# Designing a nanobody against a PilZ domain-containing protein

Target, a PilZ domain-containing protein from Bacillaceae: MADERRIEPFRYSFNEPLPGFYNKKLSPNISGPLQVKDISLNGLRFSCDENPDLSMKDEVLLSFIYHKETYSAEGRIIWISSDNRTMTCGVNVFMFPESLRNEIYRLGESLNKNKNFI

Starting nanobody binder, numbered sequentially: QVQLQESGGGLVQAGGSLRLSCAASGSNYIFIHTGWYRQAPGKEREQVAGIFPLGRTNYADSVKGRFTISRDNDTVYLQMNSLKPEDTAVYYCAATVVDISGRYSASRYWGQGTQVTVSS

Modelled complex:
Amino acid sequence: MADERRIEPFRYSFNEPLPGFYNKKLSPNISGPLQVKDISLNGLRFSCDENPDLSMKDEVLLSFIYHKETYSAEGRIIWISSDNRTMTCGVNVFMFPESLRNEIYRLGESLNKNKNFI
Amino acid sequence: QVQLQESGGGLVQAGGSLRLSCAASGSNYIFIHTGWYRQAPGKEREQVAGIFPLGRTNYADSVKGRFTISRDNDTVYLQMNSLKPEDTAVYYCAATVVDISGRYSASRYWGQGTQVTVSS
């Protein structure tokens, strides 16, 4: 079964985006608030106000709040999409904190359990 | 509301040191990022140092190796060593915080600034 070979991480979309902050690793003046839209074991997608100094392949430092806990991550922007005055970035995260990885995994398990009832 | 109070500025001779403090007050907030910024007359405000909640830091090239940002509870410090006349500026702290009392909204707050003057 070809579909049974899928091993990609579950991607969770937040009903309420997570507030956070970014800056470019090498140019800390290029920074601002962000909102995390979704997350997987490999990365995340965030939105922010349009910033022309933020580009593809930039390495970024990120902080965000999830369940009253603060998480930090480092990654590289792998795509950017602009719409109106908003910029959306996909980030390949180099390393997630273990506690966050475990929480992402639990979210995937919880959704599977709900689908299996009824 | 969060209030930020800078202190520790002043007049110092070149080669000297100063330690700036940024004390935060307020409740029901989580700090996402705190930074030290400076603005010299006729120049744009620039970030010189930043600190994230888990202690990760970064610095502008112009101060790297001379300035150190650190945090102790609700106070963020900037240790400034080997000061140069070009470091003369008003220094501001700024924090991005999240209100956790139920609406999880982010806000950015600025202190009023502290003058640093480095003489030859």
């Amino acid at each position: 079964m070809a579909d049974e070979r899928r091993i990609e991480p579950f991607r969770y979309s937040f009903n309420e985006p997570l507030p956070g902050f970014y800056n470019k690793k090498l140019s800390p003046n290029i920074s601002g608030p962000l909102q995390v839209k979704d997350i997987s074991l490999n990365g995340l997608r965030f939105s922010c106000d349009e910033n022309p100094d933020l580009s593809m392949k930039d390495e970024v430092l990120l902080s965000f709040i999830y369940h009253k806990e603060t998480y930090s991550a480092e990654g590289r922007i792998i795509w950017i999409s602009s719409d109106n005055r908003t910029m959306t970035c996909g980030v390949n995260v180099f390393m997630f904190p273990e506690s966050l990885r475990n929480e992402i995994y639990r979210l995937g398990e919880s959704l599977n359990k709900n689908k299996n009832f009824i | 509301q969060v209030q930020l109070q800078e202190s520790g500025g002043g007049l110092v001779q070149a080669g000297g040191s100063l330690r700036l403090s940024c004390a935060a007050s307020g409740s029901n907030y989580i700090f996402i990022h705190t930074g030290w910024y400076r603005q010299a007359p006729g120049k744009e405000r620039e970030q010189v140092a930043g600190i994230f909640p888990l202690g990760r830091t970064n610095y502008a090239d112009s101060v790297k190796g001379r300035f150190t940002i650190s945090r102790d509870n609700d106070t963020v410090y900037l240790q400034m060593n080997s000061l140069k006349p070009e470091d003369t500026a008003v220094y501001y702290c700024a924090a991005t915080v999240v209100d956790i009392s139920g609406r999880y909204s982010a806000s950015r707050y600025w202190g009023q600034g502290t003058q640093v003057t480095v003489s030859s």

All structures and changes in binding reported here are computed, not measured.

## Variant 1

Will L54F, in CDR2, let the binder engage the target more strongly?

Prediction: No, less strongly. L54 only grazes target S72, and with phenylalanine there the model finds no reliable pose. The ring may be too bulky for this spot.

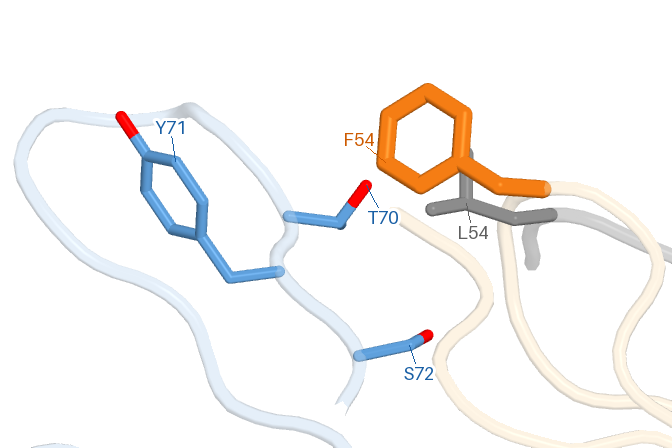
L54F near target T70, Y71 and S72, with the old side chain gray, the new one orange and target residues blue. Only one of the repeated predictions is pictured each time, with dashes for its possible hydrogen bonds; the discussion ignores those that don't recur across predictions.

## Variant 2

Claim: the CDR2 variant F52P/P53L/R56L and the working design, still the starting sequence, bind about equally. True or false?

Prediction: False; the variant binds worse. Originally, F52 rests on target N23, L61, L62 and S63, P53 meets target T70, and R56 forms a salt bridge with target E74. The variant cannot be placed with confidence, and no single mutation can be blamed.

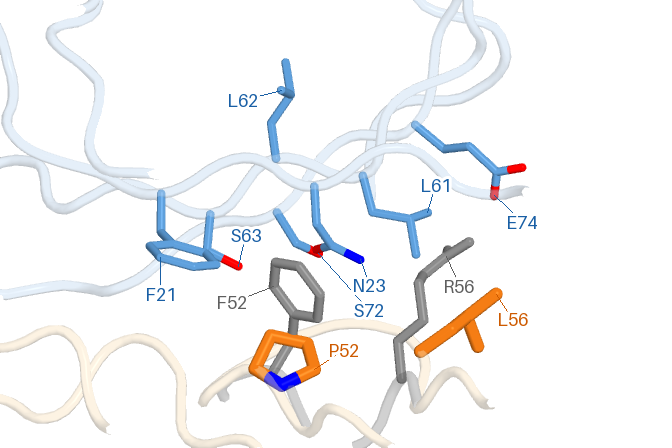
F52P and R56L near target N23, L61, S63 and E74.

## Variant 3

Would H33Y, in CDR1, outcompete the working design for the target?

Prediction: No, plausibly it would lose. H33 lies against target F21. Tyrosine might be expected to suit that aromatic neighbor, but it yields no dependable pose, leaving the cause uncertain.

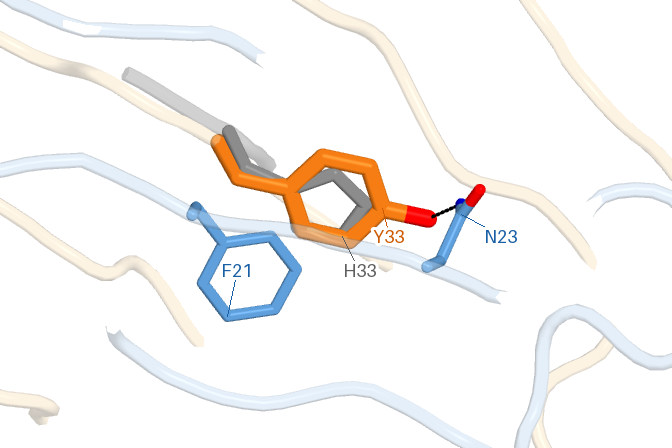
H33Y beside target F21 and N23.

## Variant 4

Say whether H33F raises binding.

Prediction: It does, greatly, and this becomes the working design. F33 keeps the contact with target F21 and adds target N23. New hydrogen bonds link binder Q47, P53 and N58 to target N23, S72 and K25, respectively, though Q47 stops packing on target N29. A nonpolar ring seems to fit here, and tyrosine's extra hydroxyl may have lacked room or a partner.

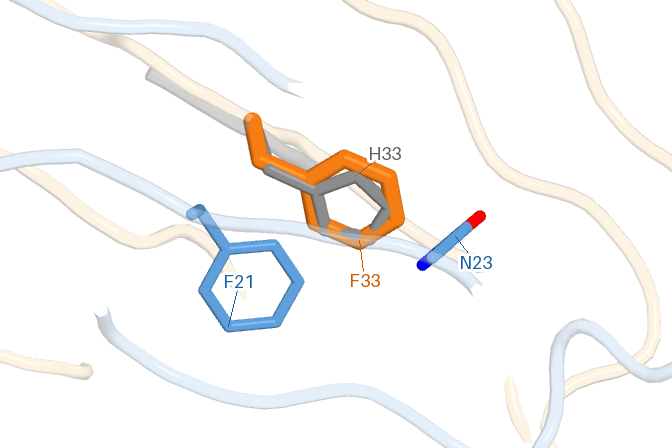
H33F beside target F21 and N23.

## Variant 5

Will V98T, in CDR3, strengthen the binder's hold on the target?

Prediction: No, it weakens it greatly. V98 sits against target P19 and I65, which threonine hardly reaches. The two side chains are similar in size, so the likely cost is a hydroxyl replacing a methyl on a hydrophobic patch.

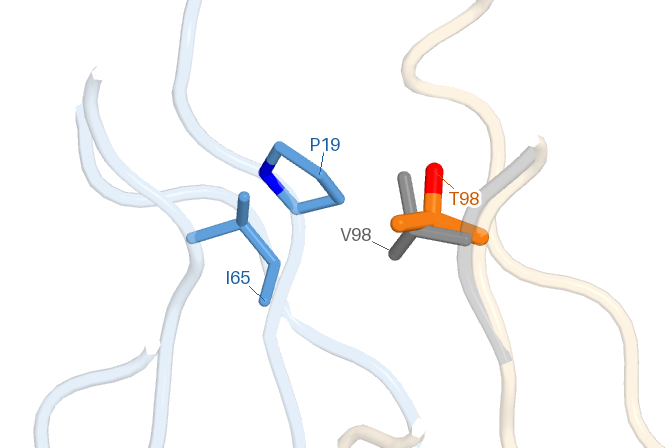
V98T beside target P19 and I65.

## Variant 6

Claim: the CDR1 variant I32V and the working design bind about equally. True or false?

Prediction: True, about equally. Both residues contact target G20 and I65 and make a backbone hydrogen bond to target S63. Isoleucine's extra carbon apparently adds little, and the working design keeps I32.

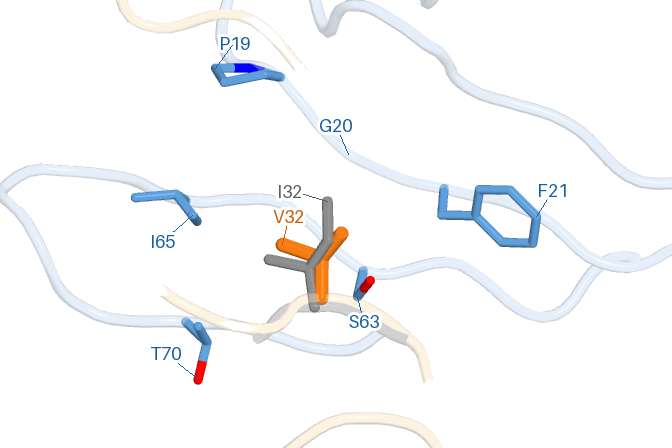
I32V among target G20, S63 and I65.

## Variant 7

Would R56D/Y59F/T96L, spanning CDR2 and CDR3, outcompete the working design?

Prediction: No, plausibly it would lose by a wide margin. D56 gives up the salt bridge to target E74 and the packing on target L61. Residue 59 stays peripheral, while L96 keeps target F21 and adds target P33. Hydrogen bonds from binder P53 and N58 also disappear. Charge reversal near E74 is a reasonable suspect, but it is not tested alone.

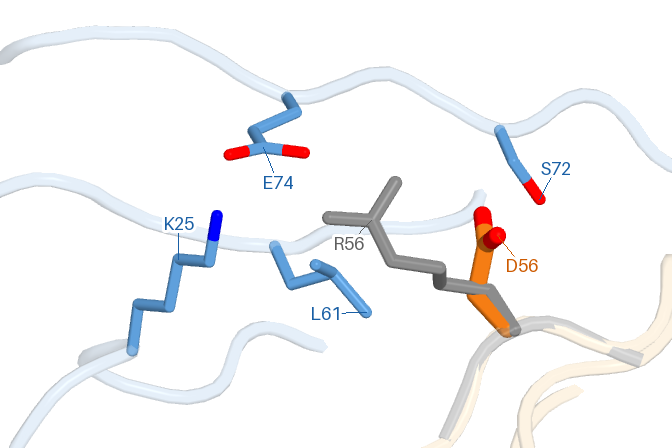
R56D near target L61, S72 and E74.

## Variant 8

Say whether F52P by itself raises binding.

Prediction: It doesn't; it lowers it sharply. F52 spans target N23 and L61 through S63, whereas the proline variant has no trustworthy pose. Proline probably cannot cover that surface and may also distort CDR2.

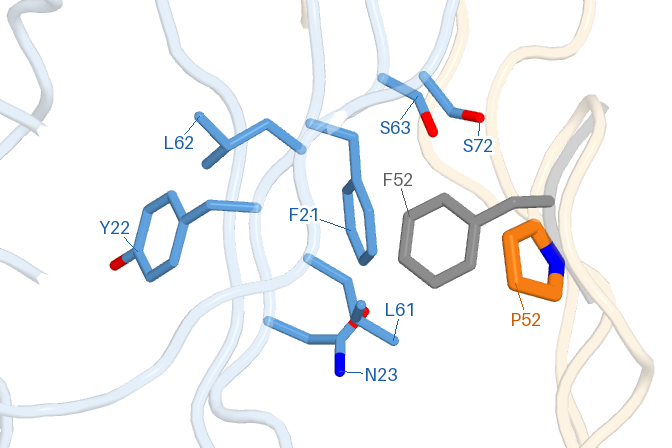
F52P near target N23, L61, L62 and S63.

## Variant 9

Will I32L let the binder engage the target more strongly?

Prediction: Yes, more strongly, so it joins F33 in the working design. L32 retains isoleucine's contacts and adds packing on target S63 and F64, although binder R108 leaves target F21. Isoleucine and valine both branch next to the backbone; leucine branches farther out, which may fit this strand better.

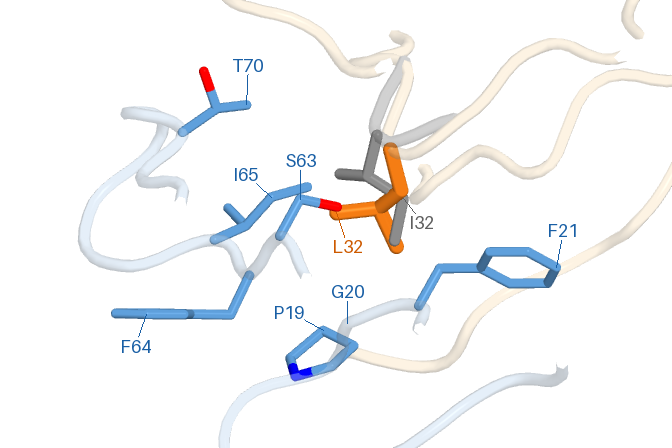
I32L among target G20, S63, F64 and I65.

## Variant 10

Claim: F33I/T96L/S105M, spanning CDR1 and CDR3, binds about as well as the working design. True or false?

Prediction: False; it binds far worse. F33 and T96 both touch target F21, while S105 only skims target P19. No convincing pose emerges for the variant. Losing the ring at 33 may matter most, but the three effects cannot be separated.

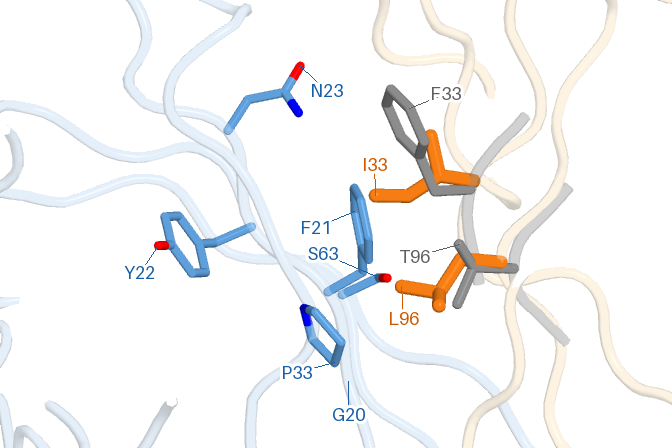
F33I and T96L near target F21, N23 and P33, with the variant laid onto the earlier design's pose.

## Variant 11

Would A106I, in CDR3, outcompete the working design?

Prediction: Plausibly not; they look evenly matched, and A106 stays. Alanine scarcely reaches target P19, while isoleucine settles against target P19 and P33. Binder L54 gains contact with target S72, but binder Y104 loses P19, so gains and losses may cancel.

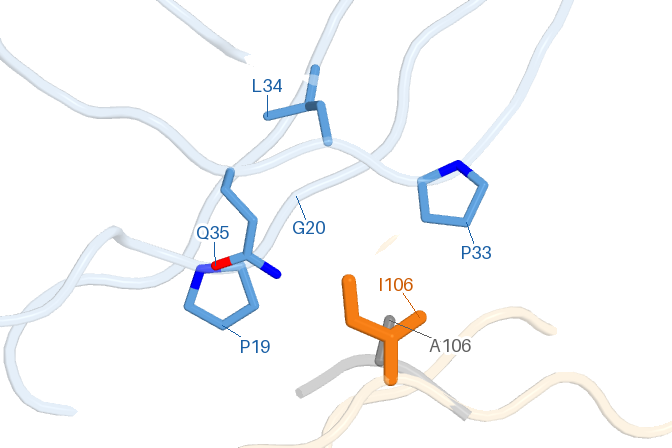
A106I near target P19 and P33.

## Variant 12

Say whether T96I, in CDR3, raises binding.

Prediction: It doesn't; binding is flat, and T96 stays. Either residue leans on target F21, suggesting that this position accepts a branched side chain with or without a hydroxyl.

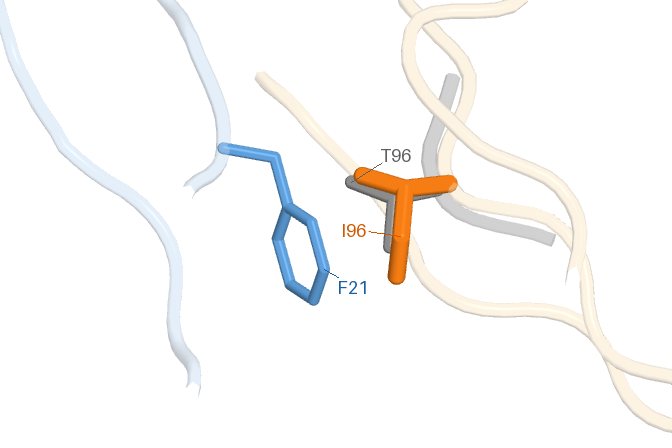
T96I beside target F21.

## Variant 13

Will F33H/I100E/Y104L, in CDR1 and CDR3, tighten the binder's grip?

Prediction: No, it loosens it greatly. H33 still touches target F21 and hydrogen-bonds to target N23, but it undoes the favorable mutation of variant 4. L104 largely abandons tyrosine's contacts with target P19 and I65, while residue 100 remains at the fringe of target K68. Both lost rings, F33 and Y104, could contribute.

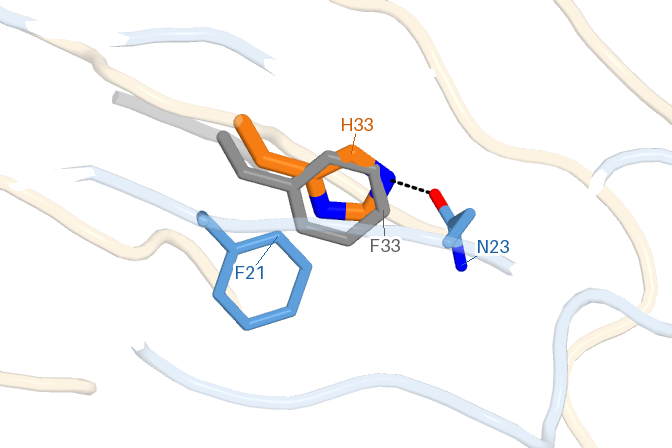
F33H beside target F21 and N23.

## Variant 14

Claim: Y59F/V98Y/S105D, in CDR2 and CDR3, binds about as well as the working design. True or false?

Prediction: False; it binds worse. Y98 preserves valine's contacts with target P19 and I65, but binder Y104 loses P19. F59 and D105 merely brush target P28 and Q35, respectively. The larger residue at 98 might crowd Y104, though the contacts do not settle the cause.

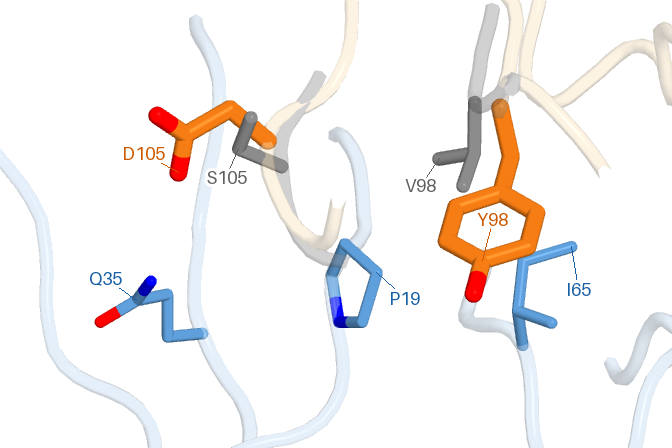
V98Y and S105D near target P19, Q35 and I65.

## Variant 15

Would I100L, in CDR3, outcompete the working design?

Prediction: Plausibly not; they look evenly matched, and I100 stays. Both side chains only graze target K68, so their shapes probably matter little.

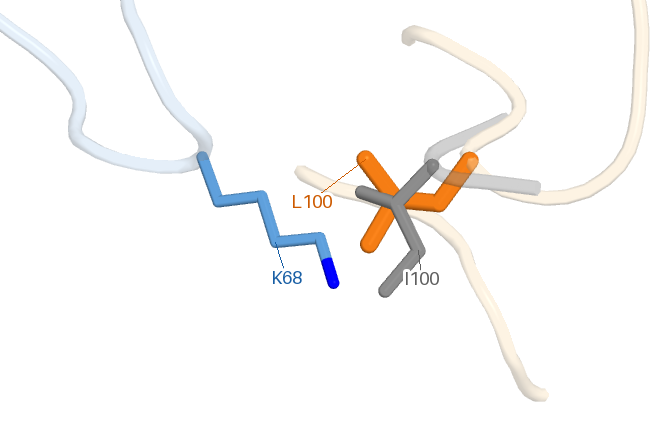
I100L near target K68.

## Variant 16

Say whether F33N/P53A/L54D, in CDR1 and CDR2, raises binding.

Prediction: It doesn't; it lowers it sharply. N33 keeps target F21 but loses target N23, and A53 keeps target T70 but loses target S63. D54 gains a hydrogen bond to target S72, yet binder Q47 loses its bond to N23 and binder R56 its salt bridge. Removing F33 again accompanies a large drop, though it is not isolated here.

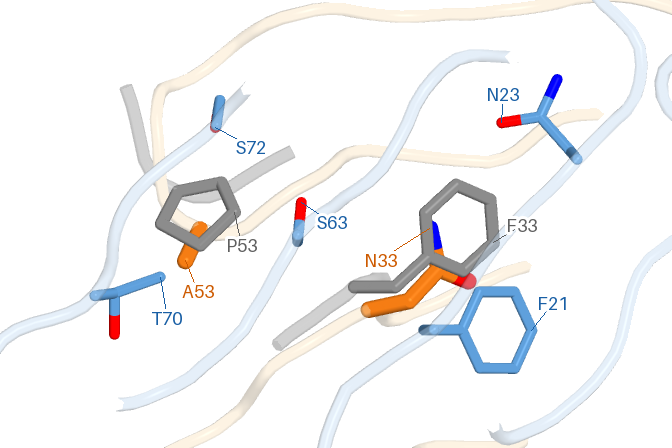
P53A and F33N near target F21, N23, S63 and T70.

## Variant 17

Will L54D/T96I/A106I, in CDR2 and CDR3, let the binder engage the target more strongly?

Prediction: Yes, more strongly, and all three mutations are kept. Where leucine made only glancing contact, D54 packs against target S72 and hydrogen-bonds to it through the backbone. I96 stays on target F21, and I106 covers target P19 and G20. Binder Y104 loses P19, and binder N58 loses its bond to target K25. T96I and A106I each made little difference alone, so the gain may come from D54 or from the combination.

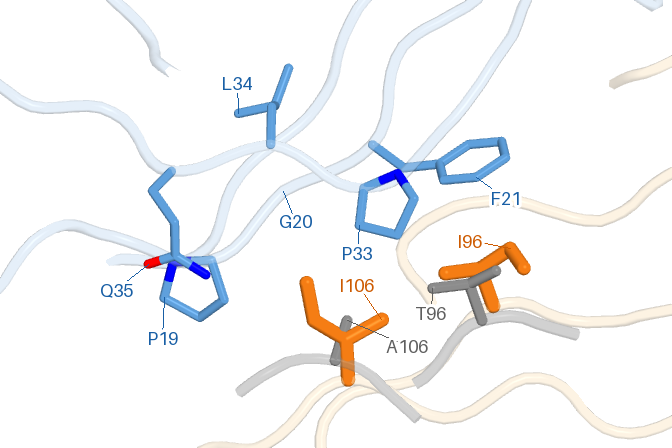
A106I and T96I near target P19, G20 and F21.

## What this target wants

The best design carries I32L/H33F/L54D/T96I/A106I. It has a confidently modelled interface and is predicted to bind far better than the start.

Final sequence: QVQLQESGGGLVQAGGSLRLSCAASGSNYIFLFTGWYRQAPGKEREQVAGIFPDGRTNYADSVKGRFTISRDNDTVYLQMNSLKPEDTAVYYCAAIVVDISGRYSISRYWGQGTQVTVSS

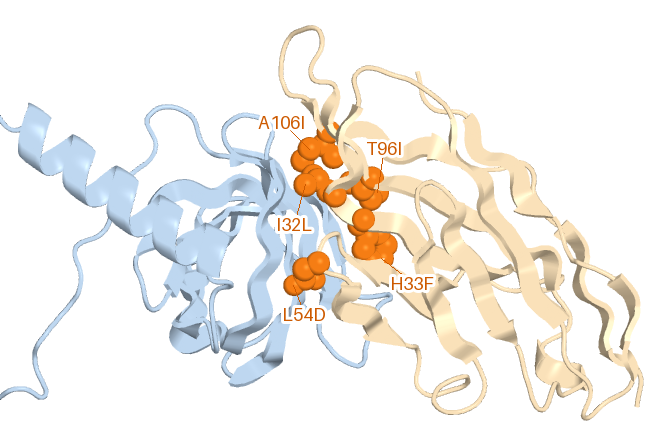
The final complex, with the target pale blue, the binder pale orange and side chains that differ from the start as orange spheres.

The predictions favor nonpolar side chains across the target's strands. The clearest preferences are phenylalanine at binder position 33, against target F21 and N23; leucine at 32, against target G20, S63 and F64; phenylalanine at 52, over target L61 through S63; and valine at 98, against target P19 and I65.

Polar contacts complete the modelled interface: binder R56 pairs with target E74, and binder Q47 and N58 hydrogen-bond to target N23. Keeping these, along with binder P53 and Y104, looks prudent, although none is tested alone. D54, I96 and I106 are favored as a set, while position 100 accepts isoleucine or leucine.

The predictions argue against tyrosine or histidine at binder position 33, proline at 52, phenylalanine at 54 and threonine at 98. Less directly, they discourage any other loss of F33 or of the positive charge at 56.